# Fitting a helical minibinder to a sea anemone Apple domain

How can a binder made of helices suit a surface where aromatic rings, exposed backbone and charges lie side by side? Rings favor nonpolar cover, while polar groups need partners to replace the water they lose. This site, on an Apple domain-containing protein from Nematostella vectensis, spreads that mixture over strands, loops and a short helix.

Target sequence: MFALTDLRGVFLYGVSIIAFTFSSSSFYSHYGSTLINSTFKSLVAENPGDCNLKCFDEEGCMSINYDRENKKCELNNATKETHSTRLVRHARSIYATIKSPPVFPECKNYKLLTDASRHKSFYQDQQFCDWNLVPGWYRFSGEAGTMMMNECLPKYDRCGGGYLGWMDGTLPLYAHGIVERIACFYRAGNCCAMMVNIRVRNCGCFYVYELKKPPACNLRYCGE

Starting minibinder, 93 residues: MTEEEKEIITVKKDIKEELKRVKKELKKVEKVSKTPSELAKLEMFKAETSRLAKKVDEYFKNGADLDELMDLFNEALDLELEMFHTYRAIRKQ

Backbone model:
């Protein structure tokens, strides 16, 4: 039985590049509100999620009003962003939009890091160099893994040799936006003997990292 | 009972029902998640659902005001909607 989250890179090639966008913030739902004068279709729905699904399947639907008491699902052709004065208080209603969260520029415009030698499991004593790395936003993909290595690997014969770079700290949630982190490089028993400030964003189905060239050639950003 | 007190009772009931739907939708996503990317997102949904459940407990215990409770409901519904979109995207593959 293979482990889907294991070090075997083959399954990483099967990962869809289609970004799933989502939000865990209240930005998309408004309890106790309704968007007046915007409804083009009304139907019955069991709950607000069901109403949202019906909107998703309906051409031209941009938002919903859901009356909890009557199970009435109103499909709207406007949003609070396009017609903000129409959003009014209505205690029994929930307003929500089906629009995907904004697609951030760095989630659309990034460079890929795909070299197998970047993967933490790549066993070779040949040294590789990130000195030529163009500063910008990057995504680990393909044989390099799906994200930057997030734990220290105290070895010198992996990731293409040299000082192995990993991200210190927790990966951000989608709602956290762009967060600042440190890329640490292992040397001589010290997991953070050298460091580079980086930025990270959760794009839904993948992470993007704002990287810059390390201060020396033998420092390499590793994937997993 | 004031109108605000009635609204607090109502929104608390709605939060409880919405949390049940969040947990149900999480189970649906779990059943269909197979690829490494889908499994990573599933773990994120599990963590968010746990965080939400703890936040609900804390807010109910500490007497959160109406605005805080309305925002909490919105957090729950937004999480459910994100899982709906994820479930559908997986099923269409």
């Amino acid at each position: 039985m293979f482990a889907l989250t294991d070090l075997r890179g083959v399954f990483l090639y099967g990962v869809s590049i289609i970004a799933f966008t989502f939000s865990s913030s209240s930005f998309y739902s408004h309890y106790g509100s309704t968007l007046i004068n915007s409804t083009f279709k009304s139907l019955v729905a069991e709950n607000p999620g069901d109403c949202n699904l019906k909107c998703f399947d309906e051409e031209g639907c941009m938002s919903i009003n859901y009356d909890r008491e009557n199970k009435k699902c109103e499909l709207n052709n406007a949003t609070k962003e396009t017609h903000s004065t129409r959003l009014v208080r209505h205690a029994r209603s929930i307003y929500a939009t089906i629009k995907s969260p904004p697609v951030f520029p760095e989630c659309k415009n990034y460079k890929l890091l795909t070299d197998a030698s970047r993967h933490k499991s790549f066993y070779q004593d040949q040294q590789f160099c990130d000195w030529n790395l163009v500063p910008g936003w990057y995504r680990f993909s393909g044989e390099a893994g799906t994200m930057m290595m997030n734990e220290c690997l105290p070895k010198y014969d992996r990731c293409g040799g040299g000082y192995l770079g990993w991200m210190d700290g927790t990966l951000p949630l989608y709602a956290h936006g762009i967060v600042e982190r440190i890329a640490c490089f292992y040397r001589a028993g010290n997991c953070c003997a050298m460091m580079v400030n980086i930025r990270v964003r959760n794009c839904g189905c993948f992470y993007v990292y704002e990287l810059k060239k390390p201060p020396a050639c033998n420092l390499r950003y590793c994937g997993e | 009972m004031t109108e605000e007190e009635k609204e607090i009772i109502t929104v608390k009931k709605d939060i409880k029902e919405e949390l049940k739907r969040v947990k149900k939708e999480l189970k649906k996503v779990e059943k269909v998640s197979k690829t490494p990317s889908e499994l990573a997102k599933l773990e994120m949904f599990k963590a968010e659902t746990s965080r939400l459940a703890k936040k609900v407990d804390e807010y109910f215990k500490n007497g959160a005001d109406l605005d805080e409770l309305m925002d909490l409901f919105n957090e729950a519904l937004d999480l459910e909607l994100e899982m709906f979109h994820t479930y559908r995207a997986i099923r269409k593959q």

The structures and effects described here are all computed, and none has been confirmed by experiment. The binder meets the site mainly through its helices 1 and 3. Each variant is compared with the parent sequence, meaning the best design up to that point.

## Helix 3 and the target's helix

Q: What does L77E do in the middle of the binder's helix 3?

A: The variant is expected to be a weaker binder. Leu77 rests against the target's Ser29 and Pro48. Glutamate keeps the Ser29 contact and hydrogen bonds to target Asn52, but leaves Pro48, and the binder shifts. The new bond probably cannot repay the lost nonpolar contact and the cost of sheltering a charge.

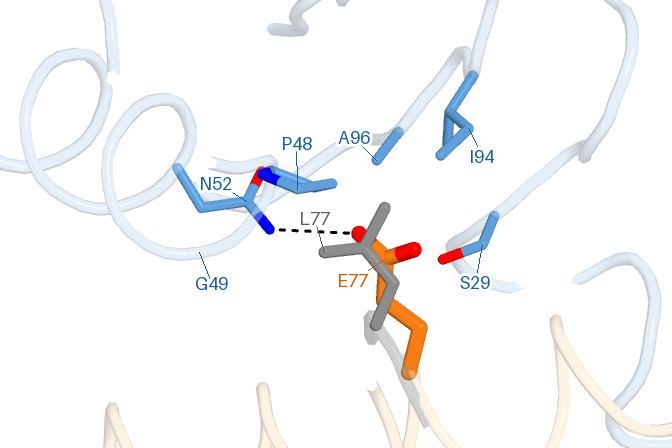
L77E near target Ser29, Pro48 and Asn52, with the old side chain in gray, the new one in orange and target residues in blue. Throughout, dashed lines are the polar contacts of just the one model drawn; a bond that most other predictions lack is treated as absent in the text.

Q: How does H85Y fare, two turns further along?

A: A much stronger binder is expected, and H85Y enters the parent sequence. Both rings touch target Phe56, but tyrosine also hydrogen bonds to the backbone of target Ile98. The binder repositions, bringing its Asp71, Asn74 and Glu75 against target Phe27. The longer ring with its hydroxyl tip seems to suit a spot offering both an aromatic neighbor and free backbone.

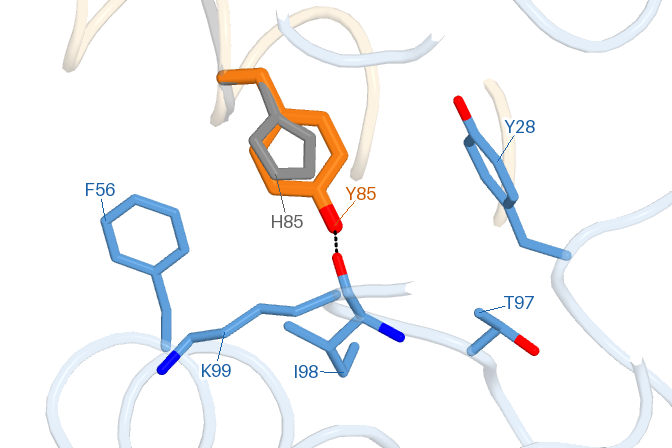
H85Y with target Tyr28, Phe56, Ile98 and Lys99, the old binder laid onto the new pose.

## Helix 1 and both ends of helix 3

Q: What follows from V11L in helix 1?

A: This one is expected to be a weaker binder. Valine and leucine both touch target Tyr31, so the contacts alone do not explain the drop. The extra carbon may crowd the ring.

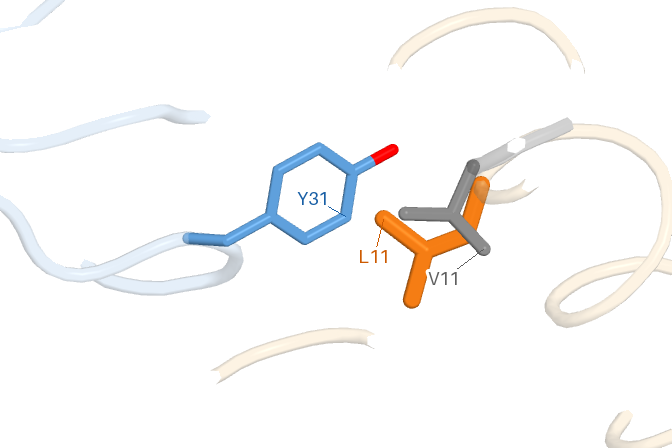
V11L beside target Tyr31.

Q: And K92A, near the binder's C terminus?

A: Binding is expected to stay about the same. Neither lysine nor alanine holds a steady contact with the target, which is probably why the charge matters little. Lys92 stays.

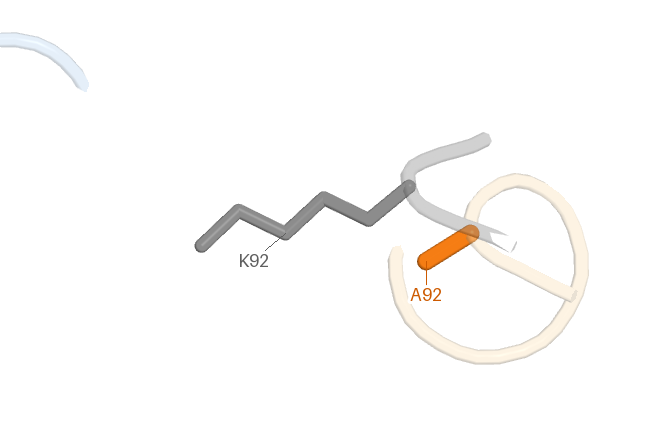
K92A, with no target residue close enough to be drawn.

## The target's Ser29 to Tyr31 strand

Q: What happens when F73M replaces a ring in helix 3 with a flexible chain?

A: The variant is expected to bind about as well as the parent sequence, which keeps Phe73. Phenylalanine touches target Tyr31 and Ile94, while methionine touches only Tyr31. The binder settles differently, losing contacts with target Asn47, Pro48 and Asn52, while its Asp14 and Glu18 gain salt bridges to target Arg92 and Arg68, respectively. These changes may roughly cancel.

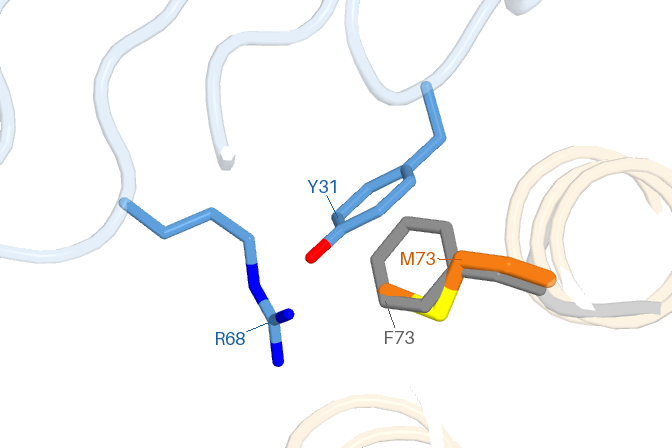
F73M with target Tyr31 and Arg68, the old binder laid onto the new pose.

Q: Back in helix 1, what about V11M?

A: It is expected to be a much weaker binder. Methionine still meets target Tyr31, but the binder moves, and its Asp71 and Glu75 come away from target Phe27. Together with the leucine result, this suggests that the position suits compact valine better than a longer side chain.

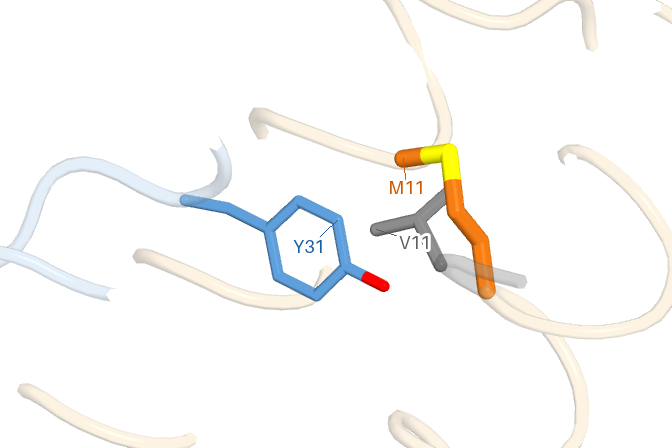
V11M beside target Tyr31.

Q: What does N74T, a swap between polar residues, do in helix 3?

A: The expectation is a much weaker binder. Asn74 hydrogen bonds to the backbone of target Ser29 and Tyr31, and touches Phe27, Ser29 and His30. Threonine stays against Ser29 and His30 but makes neither bond and loses Phe27. Elsewhere, binder Asp71 leaves Phe27, and binder Glu82 loses a bond to the backbone of target Tyr174. An amide can donate and accept hydrogen bonds at separate atoms, matching a strand edge in a way that a short hydroxyl side chain probably cannot.

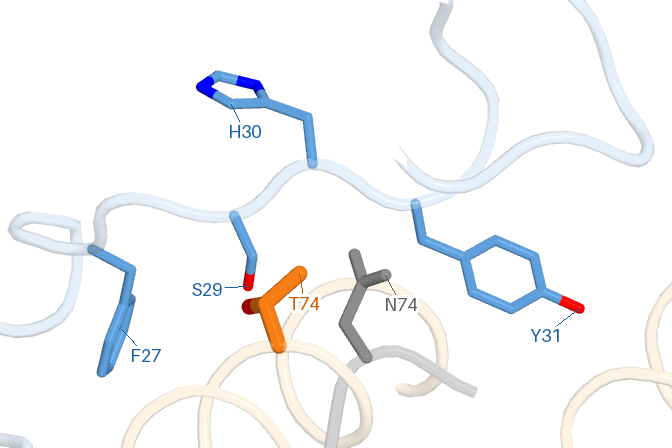
N74T with target Phe27, Ser29, His30 and Tyr31.

Q: One turn earlier, how does M70L compare?

A: Here the variant is expected to be a much weaker binder. Both side chains lie against target Tyr31, so the contacts leave the result unexplained. Unbranched methionine may mold itself to the ring better than leucine does.

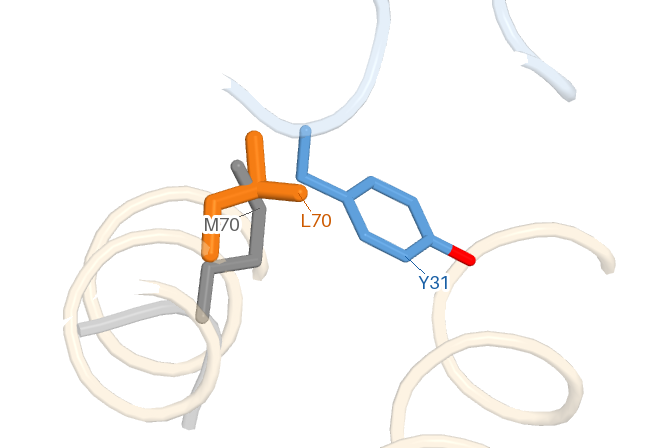
M70L beside target Tyr31.

Q: What comes of D14S, which removes a charge from helix 1?

A: A much weaker binder is expected. Asp14 touches both Tyr31 and Arg68 of the target, hydrogen bonding to the first and forming a salt bridge with the second. Serine manages only a hydrogen bond to Arg68. Binder Glu7 picks up a bond to Tyr31, while binder Asp71 and Glu75 lose target Phe27. The carboxylate's ability to serve two partners at once is the likely advantage.

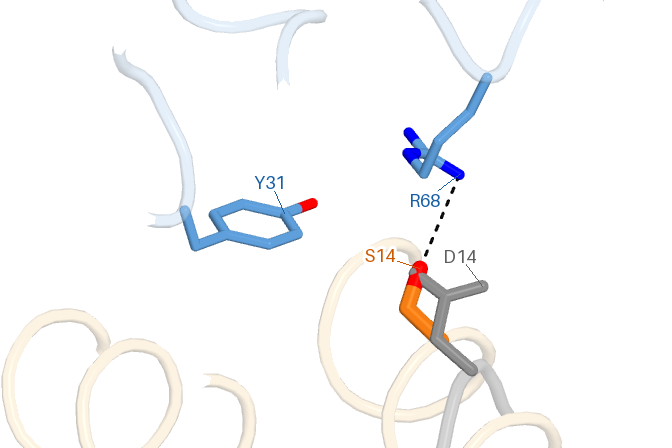
D14S with target Tyr31 and Arg68.

## Along the target's Asp50 to Phe56 surface

Q: What do K23R in helix 1 and F84R in helix 3 do together?

A: The variant is expected to be a stronger binder, and both edits join the parent sequence. Binder position 23 has no steady target contact before or after. Phe84 lies against target Leu53 and Phe56, whereas Arg84 touches Gly49 and Leu53, hydrogen bonds to Asn47 and forms a salt bridge with Asp50.

Nearby, binder Glu82 gains a salt bridge to target Lys99. Binder Tyr85 and Arg88 reach target Leu53, and Arg88 leaves Phe56. Arginine's nonpolar stem and charged tip plausibly suit this mixed surface, but neither edit is tested alone, so the credit belongs to the pair.

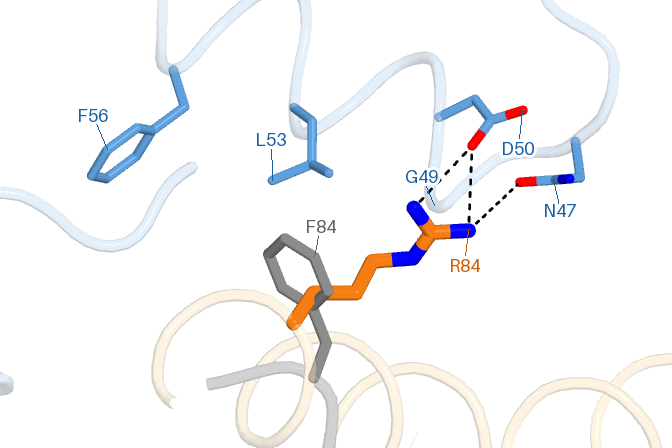
F84R with target Asn47, Gly49, Asp50, Leu53 and Phe56.

Q: Next door, what is the effect of Y85R?

A: This variant is expected to be a weaker binder. In the current parent sequence, Tyr85 touches target Leu53, Phe56 and Lys99, and hydrogen bonds to Asn52 and the Lys99 backbone. Arginine keeps only Phe56, and binder Glu82 loses its salt bridge to Lys99. Like the original histidine, arginine seems unable to match tyrosine's combination of ring contact and hydrogen bonding.

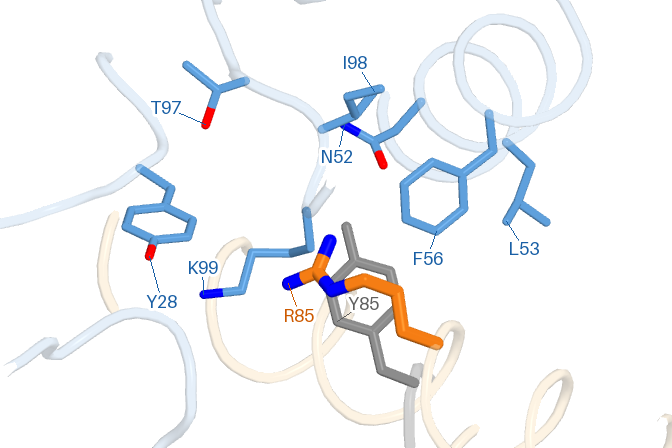
Y85R with target Asn52, Leu53, Phe56 and Lys99.

## Opposite the target's Asn47

Q: What does the charge reversal R21E do in helix 1?

A: Little change in binding is expected. Arg21 rests against target Asn47, which glutamate only grazes. Among other adjustments, binder Glu18 reaches target Pro48, and binder Arg84 loses its salt bridge to target Asp50. That bridge may therefore be dispensable, or offset by the new contacts.

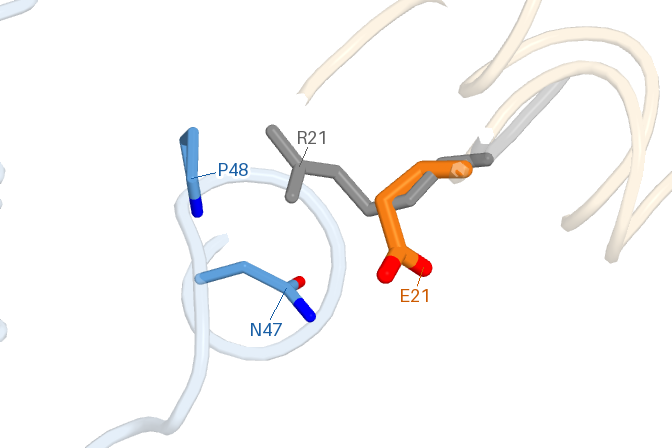
R21E near target Asn47 and Pro48.

Q: And the neutral alternative, R21Q?

A: It is expected to be neither a stronger nor a weaker binder, so Arg21 remains. Glutamine also just brushes target Asn47, while binder Phe45 and Glu82 gain contacts with target Leu173 and Tyr174, respectively. Charge appears to matter little at this position.

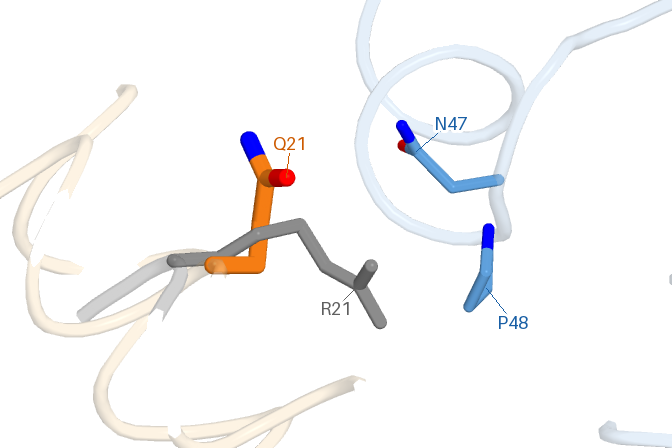
R21Q near target Asn47 and Pro48.

## Near the target's Tyr31 and Arg89

Q: How does L66M fare early in helix 3?

A: Expected binding is essentially unchanged, and Leu66 stays. Leucine has no steady target contact, and methionine only skims target Tyr31, probably too lightly to count.

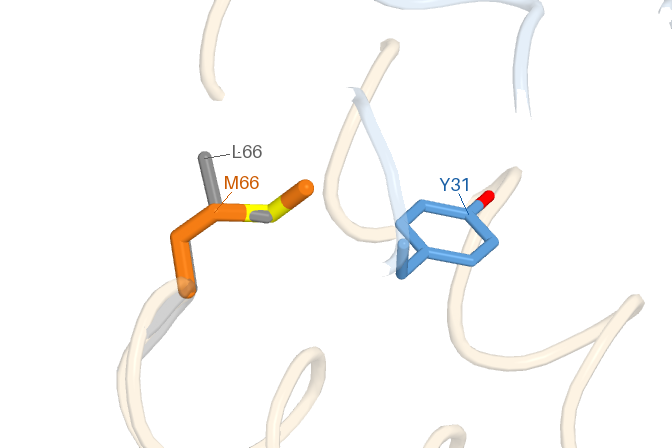
L66M near target Tyr31, the old binder laid onto the new pose.

Q: What about E7K, a charge reversal early in helix 1?

A: The variant is expected to be a comparable binder, and the edit is not kept. Glu7 forms a salt bridge with target Arg89, while lysine finds no steady partner and the binder shifts. The bridge may add little because water competes well for both charges.

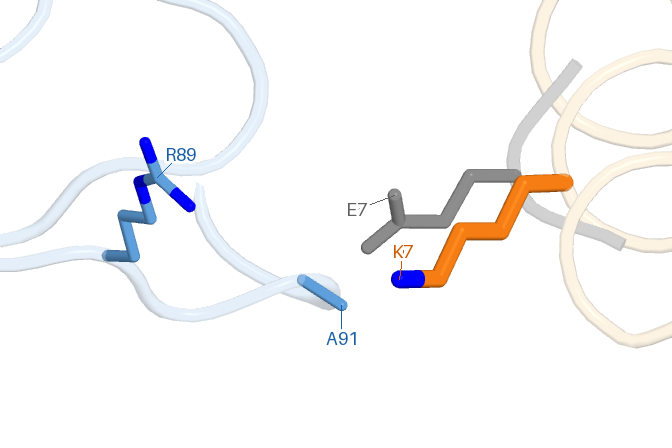
E7K near target Arg89 and Ala91.

## The whole interface

The best design carries K23R, F84R and H85Y. It is expected to be a much stronger binder than the starting sequence, and its interface is predicted with confidence.

Final sequence: MTEEEKEIITVKKDIKEELKRVRKELKKVEKVSKTPSELAKLEMFKAETSRLAKKVDEYFKNGADLDELMDLFNEALDLELEMRYTYRAIRKQ

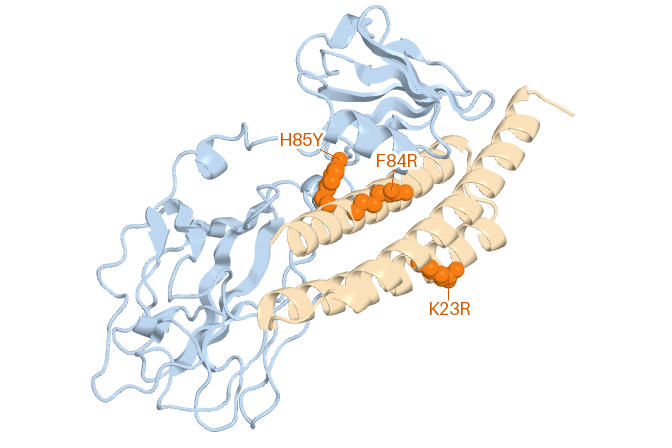
The final complex, with the target in pale blue, the binder in pale orange and side chains that differ from the start as orange spheres.

Around target Tyr31, the predictions favor a precise fit from the binder: compact Val11, flexible Met70 and an Asp14 carboxylate that also engages target Arg68. Along the target strand, they favor the Asn74 amide for backbone hydrogen bonds, and nonpolar Leu77 against target Ser29 and Pro48.

Toward the target's helix, they favor Tyr85, with its ring against target Phe56 and its hydroxyl available for hydrogen bonding. Arg84 facing target Asp50 is also favored, though only tested alongside K23R. Binder positions 7, 21, 66, 73 and 92 tolerate the substitutions tried.

The predictions argue against longer side chains at binder position 11, leucine at 70, short hydroxyl residues at 14 or 74, a negative charge at 77, and histidine or arginine in place of Tyr85.